Side-chain changes in an antibody Fv against integrase

Target, integrase: MSNQVALARLGLEIAKMRKSCTPVPDRTFVMGMIEMAEFAEIIDTRTANRYRDALDAKFVERNTHLKGVSA

Starting Fv, with heavy chain (HC) and light chain (LC) each numbered sequentially: VH: EVQLLESGGGLVQPGGSLRLSCAASGFTSRISVSSWVRQAPGKGLEWVSSIGADPSSIYYADSVKGRFTISRDNSKNTLYLQMNSLRAEDTAVYYCARKFLKRRGGFPYIIVWGQGTTVTVSS VL: QAVLTQPASLSASPGASASLTCTLRSGISAGDYKIYWYQQKPGSPPQYLLRYYSESYKQQGSGVPSRFSGSKDASANAGILLISGLQSEDEADYYCMIRHDNGKVFGGGTKLTVL

Backbone model:
Amino acid sequence: MSNQVALARLGLEIAKMRKSCTPVPDRTFVMGMIEMAEFAEIIDTRTANRYRDALDAKFVERNTHLKGVSA
Amino acid sequence: EVQLLESGGGLVQPGGSLRLSCAASGFTSRISVSSWVRQAPGKGLEWVSSIGADPSSIYYADSVKGRFTISRDNSKNTLYLQMNSLRAEDTAVYYCARKFLKRRGGFPYIIVWGQGTTVTVSS
Amino acid sequence: QAVLTQPASLSASPGASASLTCTLRSGISAGDYKIYWYQQKPGSPPQYLLRYYSESYKQQGSGVPSRFSGSKDASANAGILLISGLQSEDEADYYCMIRHDNGKVFGGGTKLTVL
Repeated sequence: MSNQVALARLGLEIAKMRKSCTPVPDRTFVMGMIEMAEFAEIIDTRTANRYRDALDAKFVERNTHLKGVSA
Repeated sequence: EVQLLESGGGLVQPGGSLRLSCAASGFTSRISVSSWVRQAPGKGLEWVSSIGADPSSIYYADSVKGRFTISRDNSKNTLYLQMNSLRAEDTAVYYCARKFLKRRGGFPYIIVWGQGTTVTVSS
Repeated sequence: QAVLTQPASLSASPGASASLTCTLRSGISAGDYKIYWYQQKPGSPPQYLLRYYSESYKQQGSGVPSRFSGSKDASANAGILLISGLQSEDEADYYCMIRHDNGKVFGGGTKLTVL
């Protein structure tokens, strides 16, 4: 998989968190993608951390929304 | 157990060329990231070059850009460093260091160093 | 200014603890980096010890005793390698490393003497 395709997929998966019906497993999956991208040296640690921060922010927002809706 | 063995070092005059090899044996994963790191006599470690799991992820230290070329032959589990236009300051022990996934798709990965091969650039 | 600075030497007694620092230069933050640690004994290649980003994202190298641990000191802008219960075999050179600007950068190394 080329670096650009992998990064495009990672960005897409982070963006999809806003509408995820299963945010816990989806977060786990995307976290694994971030860790693999850093391992493969496709992204550096600073970039990986920006992705982690973005993912966590969207996860908290989505998870909070789903708790409010289902309550 | 993964083992790395470097070869190809030797004595060479300034301006000369050498090709270093680093052969991997034991368990290896298809996905690995490889680096060359050198150590001048009595000095610390200096990163030289890396090749990522995707060949488009190739990087060089500024001190070797344009003179050294890293490459990999996955069919032989071998990493190479082609060193051209060698200078006295390239004199060092050259280590290969590689990281491999120890388990399928997992984060626990191993980092293995070879024993080193000595390059001496002297008139 | 060097990207990573380590003290050239450190001495500690057997059974005590040693705290080895790896200070990042101004303009970059230790909190942003995964910090790798390596041990090198005389006449031998370096060996991987551990890496540390945070308590949630750290890894001990295979076979590395638990008395080796990593941390960070945000106020000092530094990574820390802690070696507790020092043994004579811990006498070695210790290097930190980070990935920075698409490359890898090593500190200058610390020679640990166990007296």

All structures and outcomes here are computed, and none has been tested by experiment.

LC K34D+Y57R replaces a lysine salt-bridged to target Glu38 and a tyrosine resting against target Met31. Would this variant outcompete the starting design?

Prediction: Yes, plausibly, and it becomes the running best. LC Arg57 takes over the bridge to Glu38, LC Asp34 meets target Thr45, and LC Arg99 gains a bridge to target Glu41. These gains may outweigh the like charges now near target Glu38 and Arg52, but neither change can be credited alone.

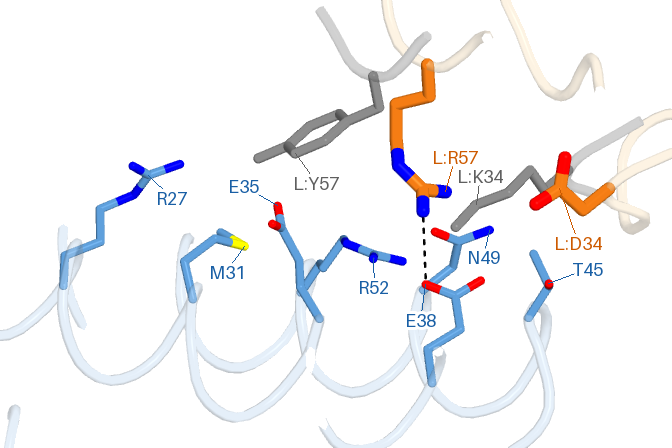
LC K34D+Y57R near target Met31, Glu38, Thr45 and Arg52, with old side chains gray, new ones orange and target residues blue. Throughout, dashed lines are the polar contacts of just the one model drawn; the text follows the consensus of the predictions, so the two can differ.

HC Leu101 touches target Met36 and Phe39, and HC Phe107 touches target Glu35 and Met36. Is the HC L101I+F107M version a better binder than the running best?

Prediction: No, they are on par, so it is not kept. Ile101 retains both contacts, while Met107 makes no lasting one, suggesting that the ring there is dispensable.

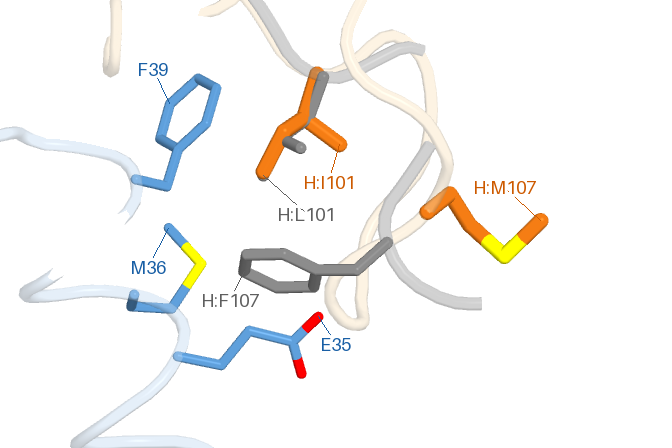
HC L101I+F107M beside target Glu35, Met36 and Phe39.

HC Val33 lies against target Ala40 and Glu41, and HC Tyr109 against target Phe39. Does binding rise after HC V33P+Y109F?

Prediction: No, modelled binding stays flat, and the running best stands. Pro33 keeps valine's partners and adds Phe39, which Phe109 also touches. Gains around Ala40 may be offset by lost LC contacts.

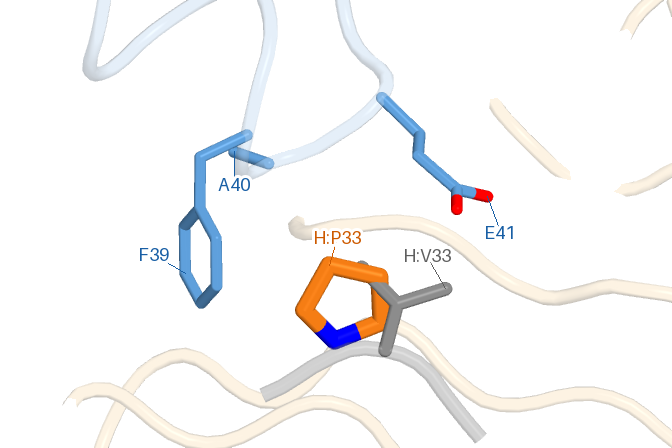
HC V33P beside target Phe39, Ala40 and Glu41.

HC V33H+F100V alters the same valine and a phenylalanine that only grazes target Phe39. Would it hurt binding?

Prediction: Yes, it is expected to hurt badly and is dropped. The complex cannot be modelled reliably, so new contacts are unknown. Histidine may be too large or polar for the spot beside target Ala40.

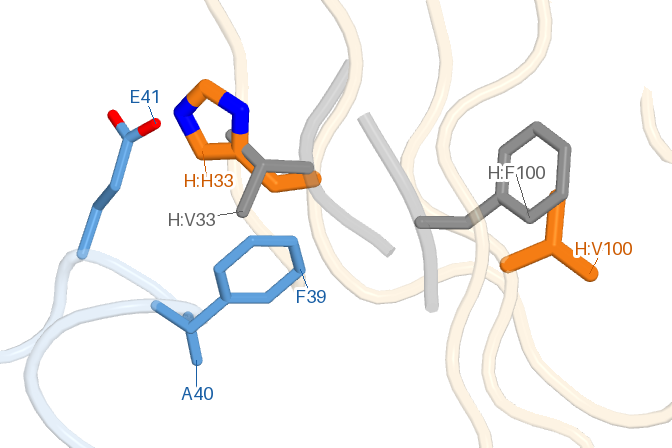
HC V33H+F100V with target Phe39, Ala40 and Glu41.

HC Asp54 skims target Ser2 and Asn3, while HC Tyr109 leans on target Phe39. Does HC D54R+Y109L outperform the running best?

Prediction: No, it underperforms and is set aside. Arg54 hydrogen-bonds to the backbone of target Met1, Leu109 still meets Phe39, and LC Asp34 leaves target Thr45. These contacts do not clearly explain the decline.

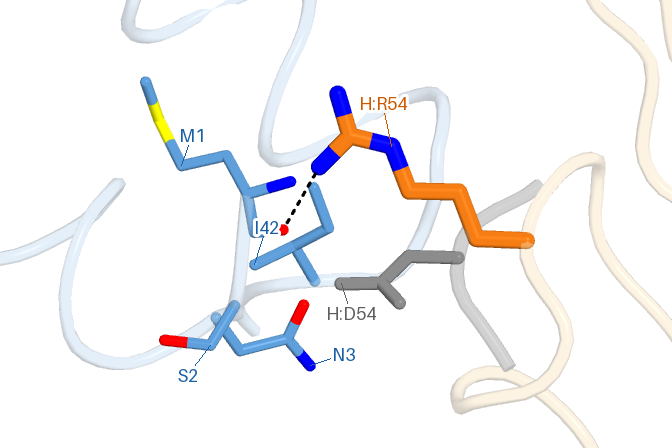
HC D54R near target Met1, Ser2 and Asn3.

HC Ile31 covers target Met36 and Phe39, and HC Val33 covers target Ala40 and Glu41. Would HC I31M+V33N outcompete the running best?

Prediction: No, it would plausibly lose by a wide margin. No dependable bound structure emerges. Asparagine may be costly to bury where nonpolar valine sits, though Met31 could share the blame.

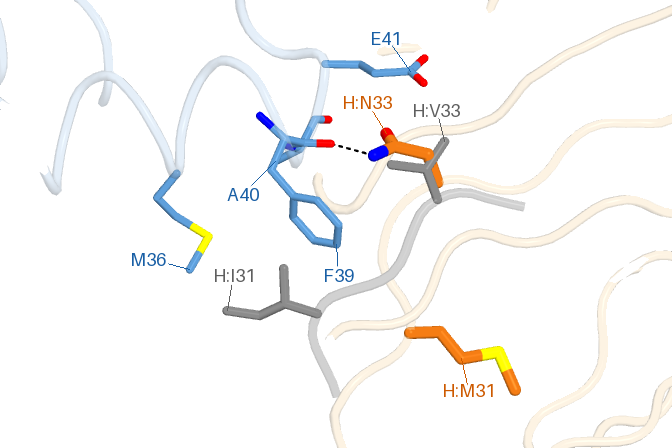
HC I31M+V33N with target Met36, Phe39, Ala40 and Glu41.

HC Ser57 hydrogen-bonds to target Asn3, and HC Tyr109 contacts target Phe39. Is HC S57V+Y109T a better binder than the running best?

Prediction: No, they look level, and nothing is carried forward. Val57 only brushes target Asn3 and Glu41, while Thr109 still reaches Phe39. Neither the hydrogen bond nor the tyrosine ring seems essential.

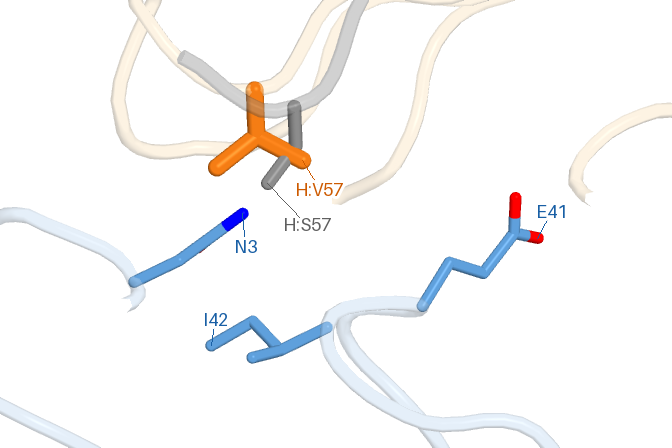
HC S57V near target Asn3, Glu41 and Ile42.

HC Phe100 lightly touches target Phe39, as LC Asp32 does target Thr45 and Arg46. Does binding rise after HC F100S + LC D32S?

Prediction: No, computed binding falls. Both serines remain marginal, while HC Lys99 fits less closely against target Glu41. Phe100 may support its loop, or Asp32 may attract Arg46 from a distance.

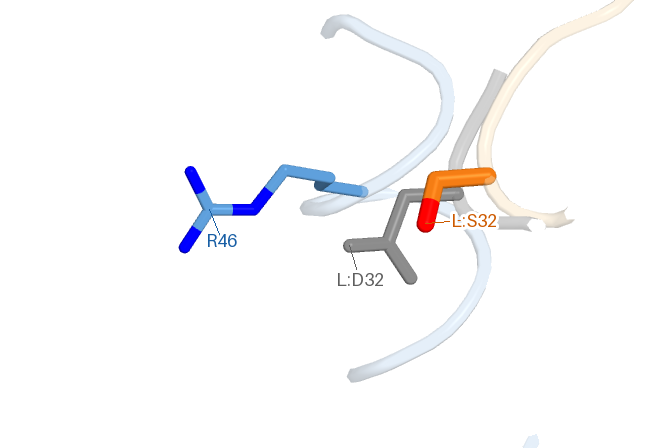
LC D32S near target Arg46.

HC Lys99 salt-bridges target Glu41 and hydrogen-bonds to the backbone of target Phe39, whereas LC Asp32 skims target Thr45 and Arg46. Would HC K99I + LC D32L hurt binding?

Prediction: Yes, it is predicted to hurt severely, leaving no trustworthy model of the complex. Isoleucine can make neither of lysine's polar bonds, a likely cause, although the LC change may contribute.

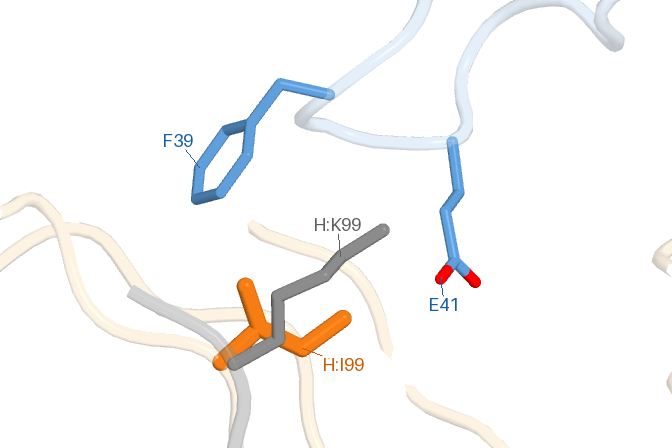
HC K99I, laid onto the earlier design's pose, with target Phe39 and Glu41.

HC Ser50 has no consistent target partner, and HC Asp54 just reaches target Ser2 and Asn3. Does HC S50L+D54S outperform the running best?

Prediction: No, it greatly underperforms, and its placement on the target is uncertain. The old contacts offer no explanation, though leucine might crowd neighboring binder residues.

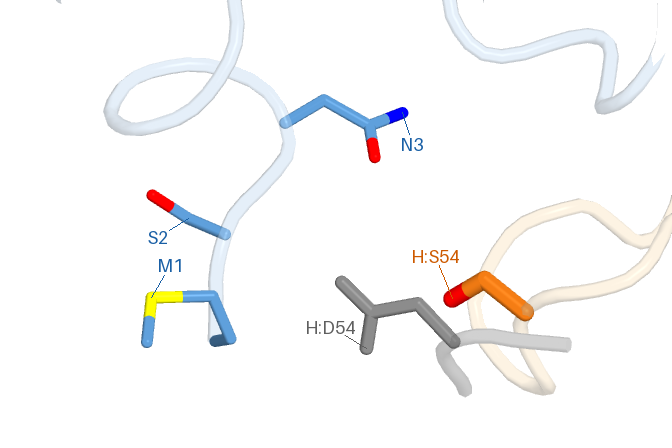
HC D54S with target Met1, Ser2 and Asn3.

HC Asp54 grazes target Asn3, to which HC Ser57 hydrogen-bonds, and LC Arg99 bonds to target Glu41 and the Ile43 backbone. Would HC D54T+S57T + LC R99H outcompete the running best?

Prediction: No, plausibly it would lose. The threonines make only glancing contacts, and His99 touches Glu41 without the salt bridge or backbone bond. Losing arginine's reach and charge is a likely cost.

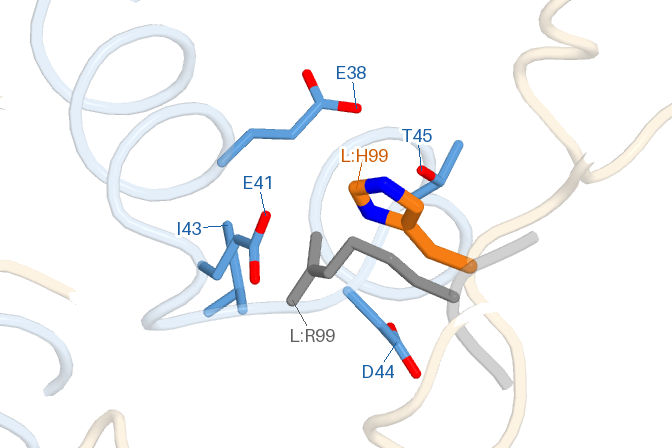
LC R99H near target Glu38, Glu41 and Ile43.

HC Ile31 sits against target Met36 and Phe39, and LC Lys104 salt-bridges target Glu41. Is HC I31L + LC K104N a better binder than the running best?

Prediction: No, it is modelled as poorer. Leu31 keeps only Met36, and neutral Asn104 hardly reaches Glu41. Either loss could matter.

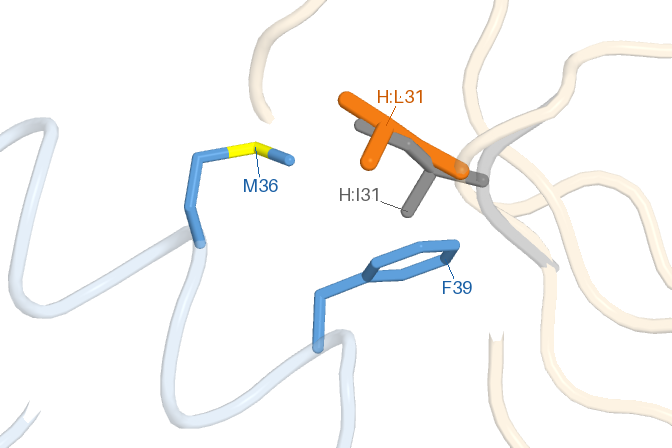
HC I31L beside target Met36 and Phe39.

HC Ser32 grazes target Phe39, HC Tyr109 rests on it, and LC Asp34 touches target Thr45 near the like-charged Glu38. Does binding rise after HC S32L+Y109L + LC D34K?

Prediction: Yes, modelled binding rises, making this the running best. The binder shifts, setting Leu32 against target Phe39 and Ala40, and Leu109 against target Met36 and Phe39. HC Ile111 joins them at Phe39 as HC Ile31 withdraws. LC Lys34 bridges target Glu35 and Glu38, and LC Arg51 also bridges Glu35. Nonpolar enclosure of the ring and better-matched charges may both help.

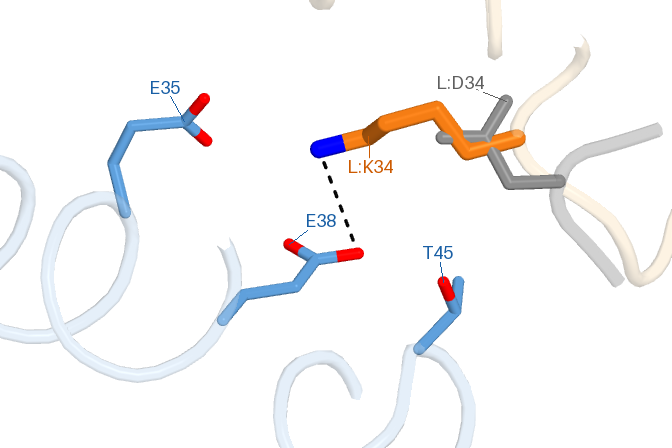
LC D34K near target Glu35, Glu38 and Thr45.

HC L32N+L109A replaces both leucines that cover target Met36, Phe39 and Ala40. Would it hurt binding?

Prediction: Yes, it is expected to, so the leucines stay. Asn32 has no stable contact, Ala109 keeps only Phe39, and HC Ile111 leaves that ring. Thinner nonpolar cover probably contributes.

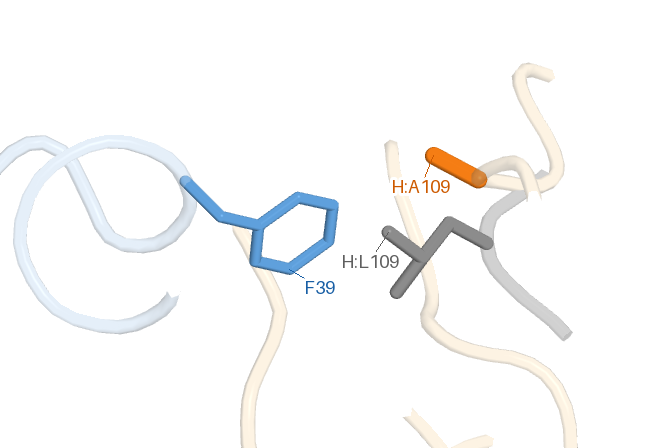
HC L109A beside target Phe39, with the old binder laid onto the new pose.

HC Val33 still meets target Ala40 and Glu41, and HC Ile111 meets target Phe39. Does HC V33K+I111V outperform the running best?

Prediction: No, it falls far short, with no reliable bound arrangement. Despite the nearby glutamate, lysine may be too long and polar here, in line with the histidine and asparagine variants, though each carries a second change.

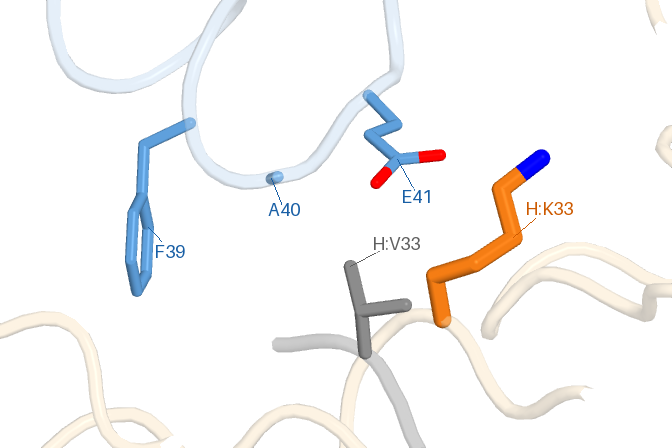
HC V33K with target Phe39, Ala40 and Glu41.

HC Phe100 brushes target Phe39, HC Leu109 contacts target Met36 and Phe39, and LC Lys104 bridges target Glu41. Would HC F100Y+L109F + LC K104H outcompete the running best?

Prediction: Plausibly not; they look evenly matched, so the running best stays. Tyr100 remains peripheral, Phe109 adds target Glu35, and His104 hydrogen-bonds to Glu41. A regained bridge from LC Arg99 to Glu41 may compensate for the missing lysine.

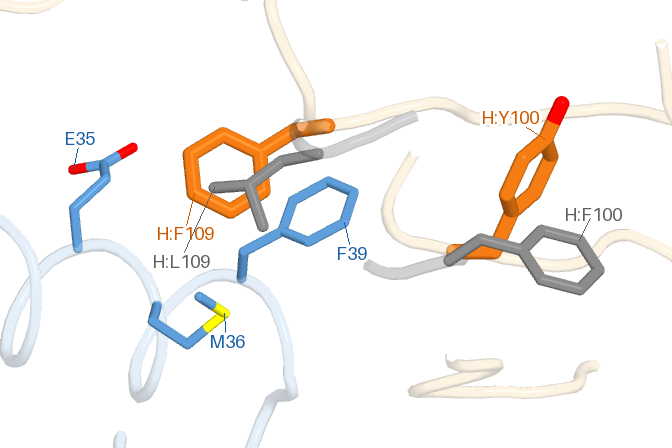
HC F100Y+L109F near target Glu35, Met36 and Phe39.

HC Leu101 touches target Met36, while LC Arg57 hydrogen-bonds to target Asn49 and lies against the like-charged target Arg52. Is HC L101V + LC R57Y a better binder than the running best?

Prediction: Yes, it is predicted to be better and is kept. Val101 holds Met36, and Tyr57 spreads across target Met31, Glu35 and Arg52. LC Asp32 and Tyr33 gain contacts with target Asn49 and Thr45, respectively. Relief of repulsion may help in this shifted pose, but the changes are not tested separately.

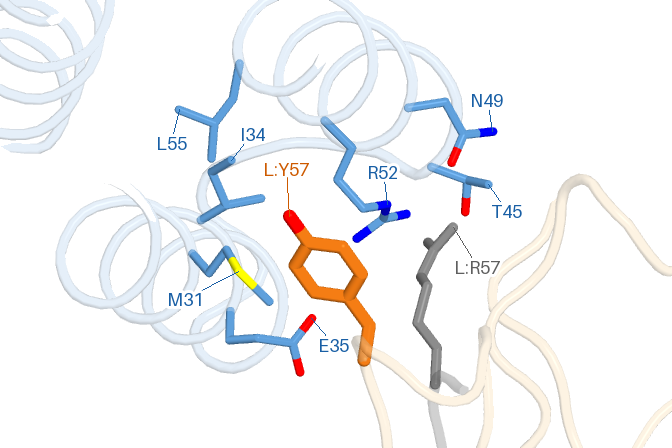
LC R57Y near target Met31, Glu35, Asn49 and Arg52.

That variant is the best overall: VH: EVQLLESGGGLVQPGGSLRLSCAASGFTSRILVSSWVRQAPGKGLEWVSSIGADPSSIYYADSVKGRFTISRDNSKNTLYLQMNSLRAEDTAVYYCARKFVKRRGGFPLIIVWGQGTTVTVSS VL: QAVLTQPASLSASPGASASLTCTLRSGISAGDYKIYWYQQKPGSPPQYLLRYYSESYKQQGSGVPSRFSGSKDASANAGILLISGLQSEDEADYYCMIRHDNGKVFGGGTKLTVL

Its predicted binding is far better than the start's, with a confidently modelled interface. Both LC changes have reverted, leaving HC S32L+L101V+Y109L as the net difference.

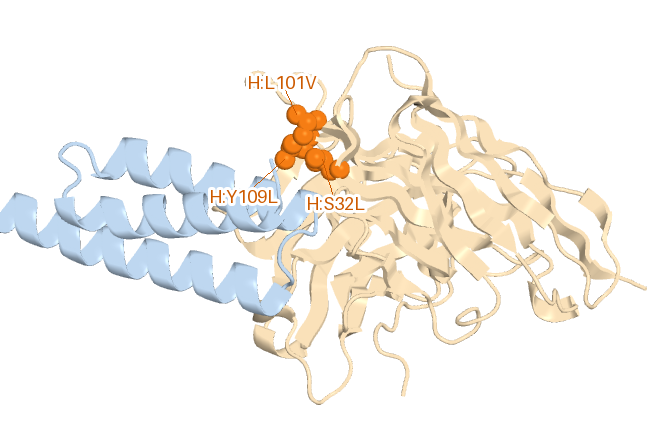
The final complex, with the target pale blue, the binder pale orange and side chains that differ from the start as orange spheres.

The predictions favor nonpolar cover over target Met36, Phe39 and Ala40, supplied by HC Leu32, Val33, Val101, Leu109 and Ile111. HC position 109 appears tolerant, whereas HC position 33 seems to need something compact and nonpolar, such as valine or proline.

Around that patch, they favor positive partners for the target's glutamates: HC Lys99 and LC Lys104 for Glu41, LC Lys34 for Glu35 and Glu38, and LC Arg51 for Glu35. LC Arg99 adds hydrogen bonds to the target backbone, and LC Tyr53 and Tyr57 offer uncharged rings to target Arg52.

As far as combined changes can show, the predictions disfavor large or polar residues at HC 33, bulk at HC 50, small residues at HC 100, trimming the leucines around target Phe39, and removing the long positive side chain at position 99 of either chain.